Researcher: The target is a NIPSNAP family protein from Pseudomonas.

Target sequence: MITCHVRYIIDPYQLDAFERYARAWIPVVTKMGGQHHGYFLPAEGANNVAYCLFSFSSFADYERYRQETAVDPECVRLVEDASELKFIVSYERSFLRPLLG

Starting minibinder: SEKLERLVERAYELAVRFVKKAAEEYGLTPEQKEEVLRQVRDIIEEEMKEYDGEDDYEFLTKVVLAVYRLIKKMAAKQ

Folding the sequences together gives this model.
Amino acid sequence: MITCHVRYIIDPYQLDAFERYARAWIPVVTKMGGQHHGYFLPAEGANNVAYCLFSFSSFADYERYRQETAVDPECVRLVEDASELKFIVSYERSFLRPLLG
Amino acid sequence: SEKLERLVERAYELAVRFVKKAAEEYGLTPEQKEEVLRQVRDIIEEEMKEYDGEDDYEFLTKVVLAVYRLIKKMAAKQ
């Protein structure tokens, strides 16, 4: 099992847009055979940092997920919205070995 | 390089797959679909100018986004 961790730098004036984007991705990951562990939004401290964690059984399954979302019109619309509104300033993607209860 | 040529081939294959799905969804005519397909290689070449070798998925995404924008533009003309 492999976990994808994403650290987002987001536009603090567009947190609502980021939240709508994030809510849409949760069922996409699940539909494509992943396990979504959630998005974690600003609460206290930095007002422009968010985190996302989701897992697949293997890197091969993660690769398949990336390939399928790249051609899925709903997913492409989500990415286009982020690109036009620029509510994601930057991101850092890491792959981790999960230690879950 | 051979690695870059393989990436361009991936981009073309993904773009063609996306056009087939999205053209039907947006109700493009066969002529509009063929016009989008004719422009895919030019789109890939334009995006290659900004490709820095770091993230293949970012490059592939930019290609598909550019194709998506073209499809939306064509659908709006009808």
């Amino acid at each position: 099992m492999i976990t994808c961790h994403v650290r987002y730098i987001i536009d603090p004036y567009q947190l609502d847009a980021f939240e709508r984007y994030a809510r849409a991705w949760i069922p996409v990951v699940t539909k494509m055979g992943g396990q979504h562990h959630g998005y974690f939004l600003p609460a206290e401290g930095a007002n422009n940092v968010a985190y996302c964690l989701f897992s697949f059984s293997s890197f091969a399954d993660y690769e398949r997920y990336r390939q399928e979302t790249a051609v899925d019109p709903e997913c492409v619309r989500l990415v286009e919205d982020a690109s036009e509104l620029k509510f994601i300033v930057s991101y850092e993607r890491s792959f981790l070995r999960p230690l879950l209860g | 390089s051979e690695k870059l040529e393989r990436l361009v081939e991936r981009a073309y294959e993904l773009a063609v797959r996306f056009v087939k799905k999205a053209a039907e969804e947006y109700g493009l005519t066969p002529e509009q679909k063929e016009e989008v397909l004719r422009q895919v290689r030019d789109i890939i070449e334009e995006e290659m100018k900004e490709y820095d070798g770091e993230d293949d998925y970012e490059f592939l995404t930019k290609v598909v986004l550019a194709v998506y924008r073209l499809i939306k533009k064509m659908a709006a003309k009808q």

Modeller: All structures and binding effects here are computed, and none is measured.

Researcher: What happens with Y57→Q and R69→G, both in the binder's third helix?

Modeller: The pair is computed to be unfavorable, so the starting design remains the reference. Y57 hydrogen-bonds to target E63 and rests against target R66, while R69 forms a salt bridge with target E80 and a hydrogen bond to target S83. The mutant's placement is too uncertain to describe new contacts. Glycine may weaken the helix, but neither swap can be singled out.

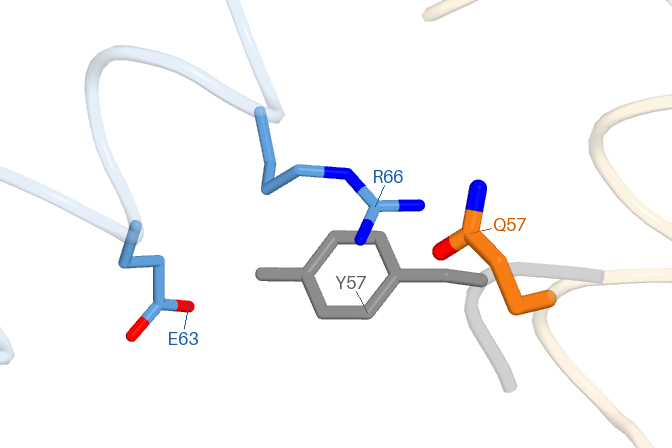
Y57→Q beside target E63 and R66, with the old side chain gray, the new one orange and target residues blue. The close-ups each come from a single predicted structure, whose polar contacts are dashed; the text follows the consensus of the predictions, so the two can differ.

Researcher: And Y68→H, in the same helix?

Modeller: This is a far better predicted binder and becomes the reference. Tyrosine lies across target V76, R77 and E80. Histidine keeps the V76 contact and hydrogen-bonds to E80, while binder R69 lets go of target E80 and S83. The smaller, polar ring may suit this boundary between a hydrophobic side chain and an acid, at least in this design.

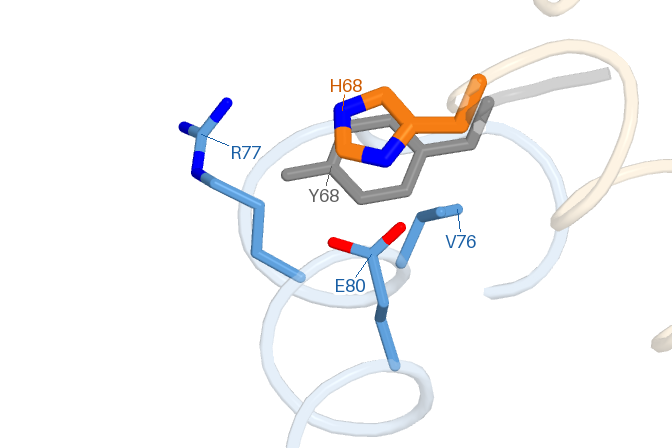
Y68→H with target V76, R77 and E80.

Researcher: What about F18→Y with A22→L, in the first helix?

Modeller: Predicted binding is about the same, so neither is kept. Tyrosine covers target V71, P73 and V76 just as phenylalanine does, and leucine reaches target P73, which alanine only grazes. However, binder R17 and K21 leave target V71, so gains and losses may cancel.

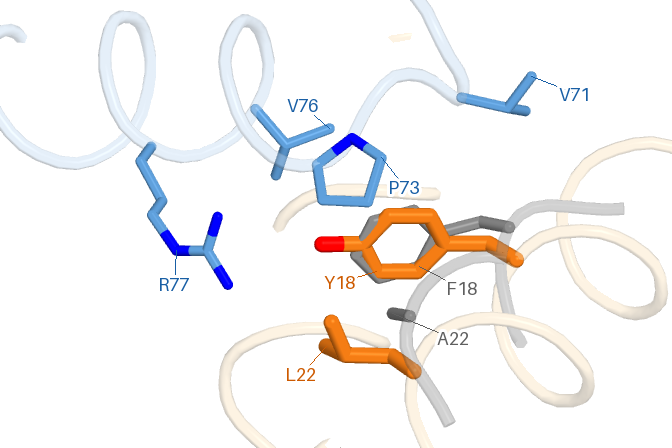
F18→Y and A22→L with target V71, P73, V76 and R77.

Researcher: Suppose F18→Y comes with L60→Y, in the third helix.

Modeller: That combination is computed to be favorable, and both swaps enter the reference. Y18 covers the same hydrophobic patch, and neither residue at binder position 60 touches the target steadily. Elsewhere, binder D55 gains a salt bridge to target R93 and binder T61 meets target V79. The binder may settle differently, but the swapped residues' own contacts do not explain the gain.

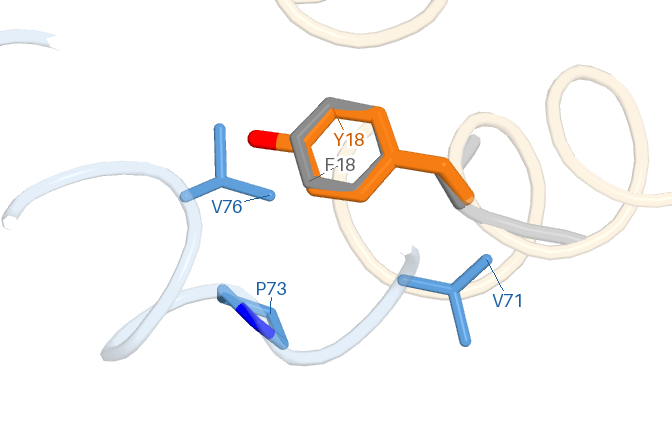
F18→Y with target V71, P73 and V76.

Researcher: How do L14→Q and Y57→R fare?

Modeller: They are computed to be neutral, and the reference stands. In the first helix, Q14 keeps leucine's contact with target V71 but loses target Q67. R57 turns tyrosine's hydrogen bond to target E63 into a salt bridge, yet brings positive charge close to target R66. Attraction and repulsion may offset each other.

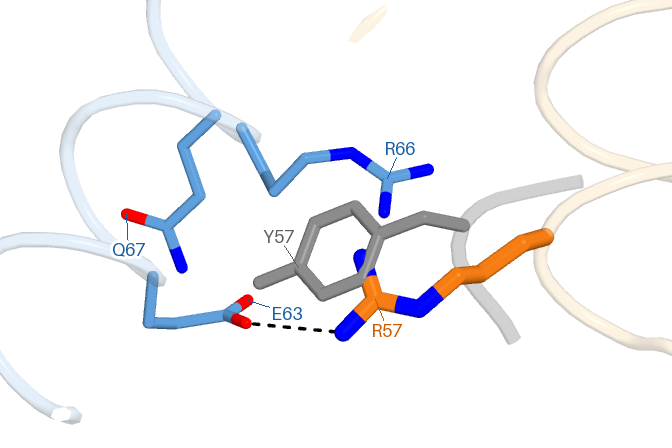
Y57→R with target E63, R66 and Q67.

Researcher: What does E25→A do, in the first helix?

Modeller: It makes neither a better nor a poorer predicted binder, and is not adopted. Glutamate forms a salt bridge with target R77, whereas alanine has no lasting contact. That bridge appears dispensable, as charge pairs exposed to water often are.

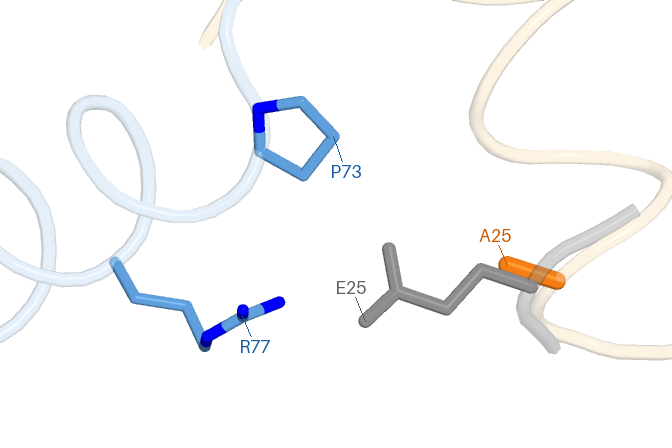
E25→A with target P73 and R77.

Researcher: And reversing the earlier swap, with H68→Y?

Modeller: The prediction hardly changes, so H68 stays. Tyrosine gives up the hydrogen bond to target E80 but again spans target V76, R77 and E80, and binder Y26 gains a hydrogen bond to R77. Histidine's large earlier advantage therefore seems to depend on its surroundings, which now include Y18 and Y60.

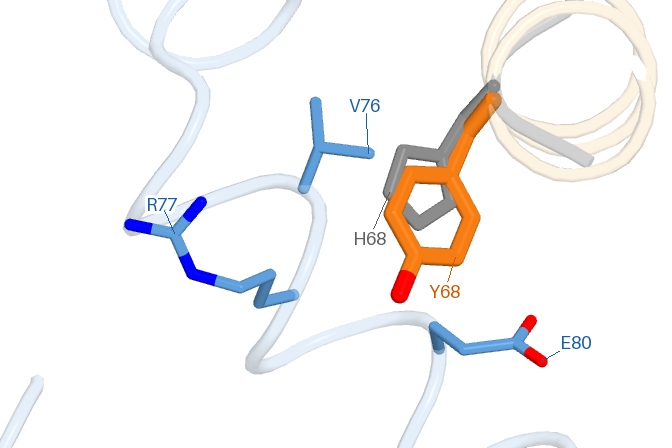
H68→Y with target V76, R77 and E80.

Researcher: What about Y57→S and E58→D, early in the third helix?

Modeller: Together they give a better predicted binder, our new reference. Serine loses tyrosine's contacts with target E63 and Q67 but still touches target R66. Aspartate keeps glutamate's hydrogen bond to target Y91, nestles against that residue and adds salt bridges to target R66 and R93. Binder Y60 now reaches target Q67, and binder V64 meets target A70. The shorter acid plausibly fits between the arginines, though serine's share cannot be separated.

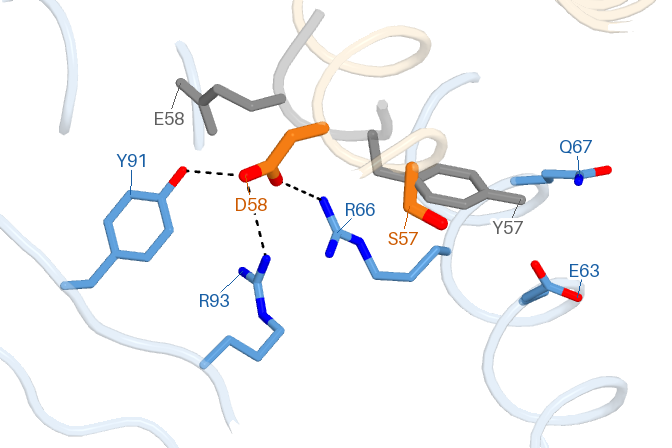
E58→D and Y57→S with target E63, R66, Q67, Y91 and R93.

Researcher: How does R69→F compare?

Modeller: It is computed to be neutral and is left out. In this reference, arginine hydrogen-bonds to target S83; phenylalanine instead leans on target E80 and E84. One modest contact seems to substitute for another.

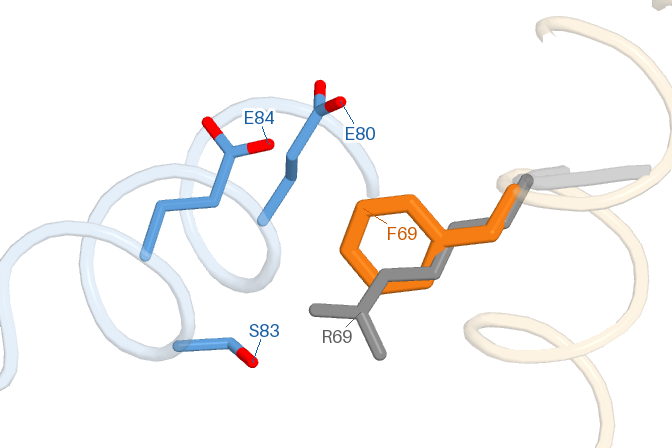
R69→F with target E80, S83 and E84.

Researcher: And R10→Q in the first helix, with K72→Y in the third?

Modeller: The mutant is a poorer predicted binder, so the reference holds. Q10 hydrogen-bonds to target Q67, which arginine simply rests against. Y72 loses lysine's salt bridge to target E80 and finds no stable partner. Binder H68 also leaves E80, although binder R69 picks it up. Disturbing the contacts around that acid may be costly, but R10→Q could contribute too.

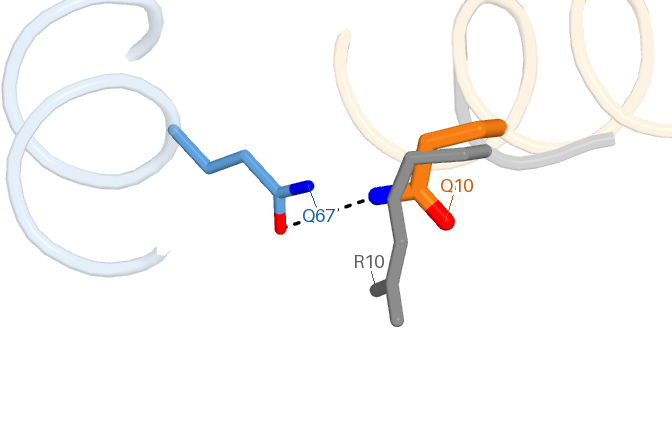
R10→Q with target Q67.

Researcher: What comes of L14→R with R69→E?

Modeller: These swaps are computed to be unfavorable, and both are dropped. R14 trades leucine's contact with target V71 for one with target A70, and hydrogen-bonds to target Q67. E69 loses the hydrogen bond to target S83 and puts negative charge near target E80. Repulsion is a plausible cause, as is the loss of leucine's hydrophobic fit or of binder D55's bridge to target R93.

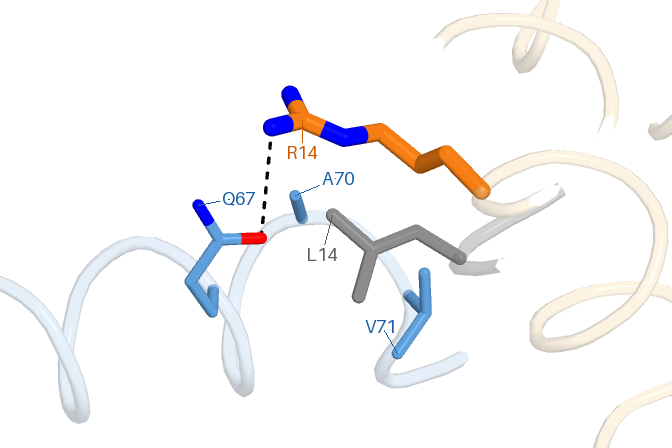
L14→R with target Q67, A70 and V71.

Researcher: What about E25→K with T61→Q?

Modeller: Predicted binding stays level, and so the reference is unchanged. K25 loses the bridge to target R77 and only brushes target P73 and E74. In the third helix, Q61 reproduces threonine's hydrogen bond to target R66 and its contact with target V79, which may explain the tolerance.

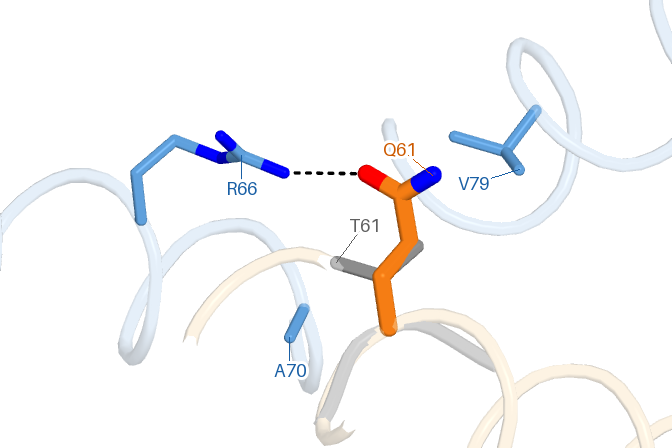
T61→Q with target R66, A70 and V79.

Researcher: And R6→A with K21→I, both in the first helix?

Modeller: The pair is computed to be neutral and is not carried forward. Binder position 6 has no persistent target contact either way. Isoleucine sits against target P73 as lysine does, suggesting that a stretch of hydrocarbon is enough there.

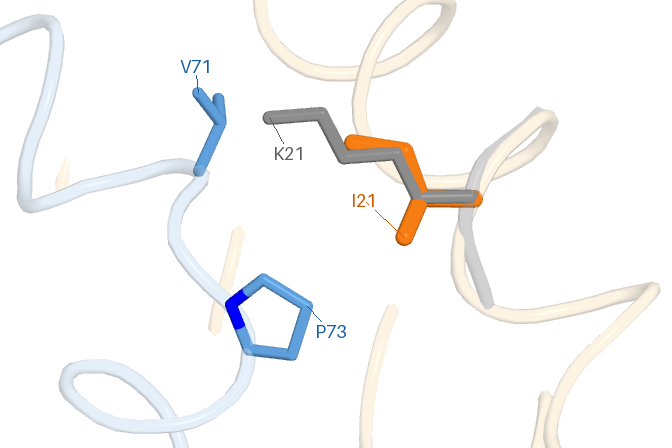
K21→I with target V71 and P73.

Researcher: How about T61→Q with K77→Q, near the binder's C-terminus?

Modeller: This is an equally good predicted binder, with no gain to adopt. Q61 again preserves the contacts with target R66 and V79, and binder position 77 makes no steady contact as either residue. Binder R10 slips off target Q67 without evident cost.

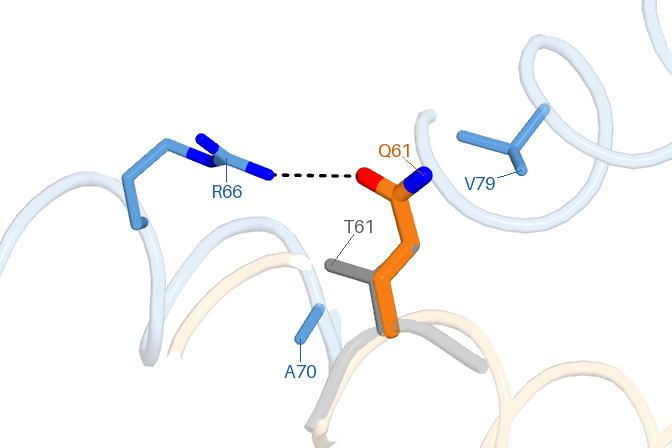
T61→Q with target R66, A70 and V79.

Researcher: And T61→Q alone?

Modeller: On its own it is computed to be neutral, so threonine remains. Here glutamine touches target V79 but lacks the hydrogen bond to target R66, which suggests that this bond is not essential.

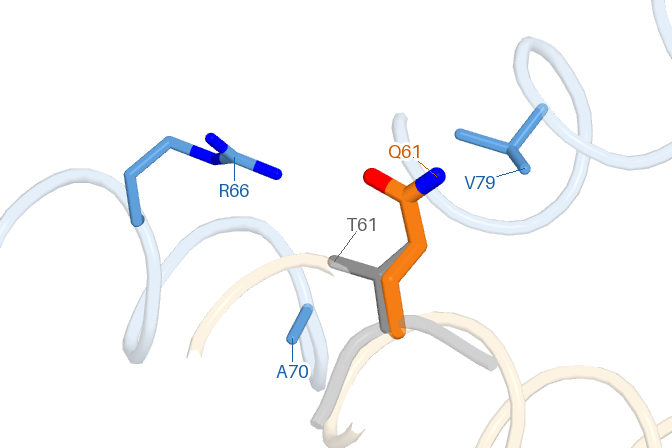
The single swap T61→Q with target R66, A70 and V79.

Researcher: What if R6→A accompanies R69→F?

Modeller: There is no appreciable predicted change, and the reference stays. A6, like arginine, makes no regular contact with the target. F69 exchanges the hydrogen bond to target S83 for contact with target E80, again implying that this position can do without a positive charge.

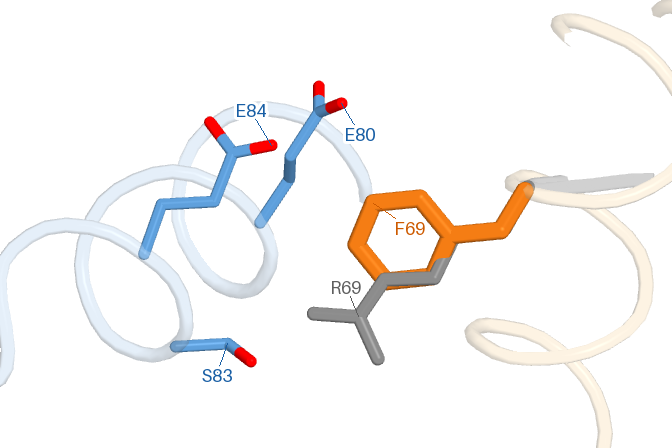
R69→F with target E80, S83 and E84.

Researcher: And K21→I with E25→K?

Modeller: Their combined effect is computed to be neutral, so neither is retained. I21 maintains the contact with target P73, while K25 abandons target R77 and merely skims P73. Even reversing the charge at binder position 25 seems tolerable.

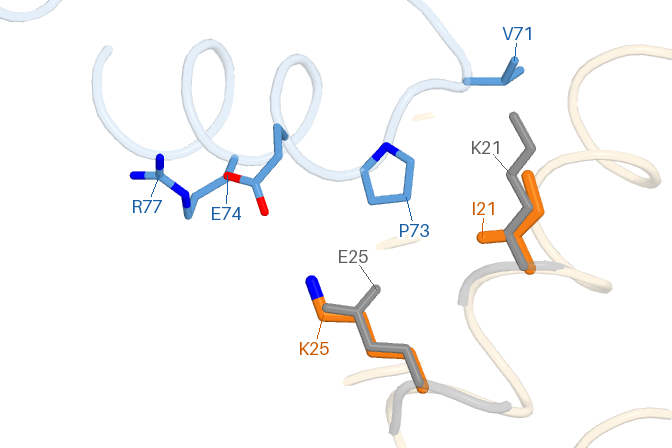
K21→I and E25→K with target V71, P73, E74 and R77.

Researcher: What happens with E25→P and, in the third helix, L65→F?

Modeller: Predicted binding is much the same, leaving the reference in place. Proline loses the bridge to target R77. Phenylalanine extends leucine's contact with target E80 to target V79 and S83, but binder T61 loses V79 and binder R69 loses S83. The larger ring may just take over its neighbors' contacts.

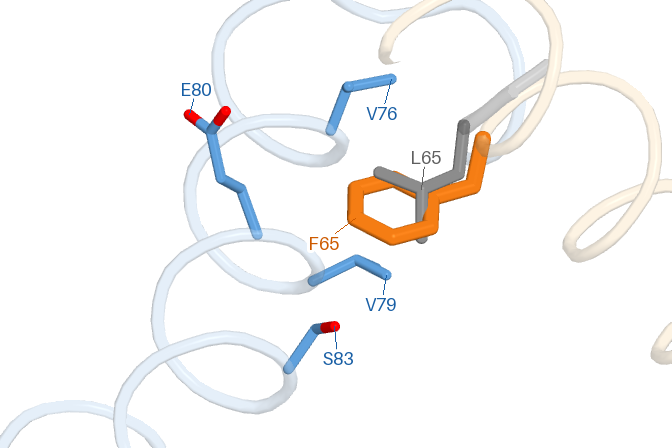
L65→F with target V76, V79, E80 and S83.

Researcher: Which design is best overall?

Modeller: The one carrying F18→Y, Y57→S, E58→D, L60→Y and Y68→H. It is a far better predicted binder than the start, with a confidently modelled interface.

Its sequence is: SEKLERLVERAYELAVRYVKKAAEEYGLTPEQKEEVLRQVRDIIEEEMKEYDGEDDSDFYTKVVLAVHRLIKKMAAKQ

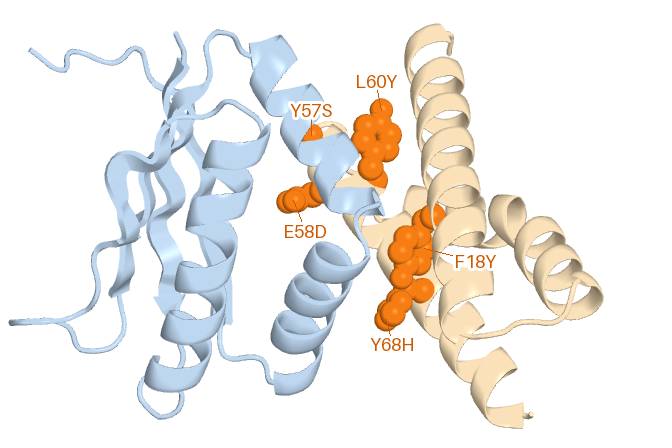
The final complex, with the target pale blue, the binder pale orange and side chains that differ from the start as orange spheres.

Researcher: What does this target want from a binder?

Modeller: The predictions favor hydrophobic cover for target V71, P73 and V76, supplied by binder L14 and an aromatic ring at 18, with binder Y60 and V64 against target Q67 and A70. They favor acids facing target R66 and R93, here binder D55 and D58, with a small serine at 57, although the swaps at 57 and 58 are only assessed together. Target E80 is well served by hydrogen-bonding and positive partners, binder H68 and K72, though tyrosine at 68 does as well in one setting.

Binder positions 6, 21, 25, 61, 65 and 77 tolerate the substitutions tried, and extra contacts alone do not ensure better predicted binding. The combinations to avoid are glycine at 69 with glutamine at 57, glutamate at 69 with arginine at 14, and tyrosine at 72 with glutamine at 10. The individual causes remain uncertain, but the predictions favor an intact third helix that keeps its partners for target E80 and brings no acid close to it.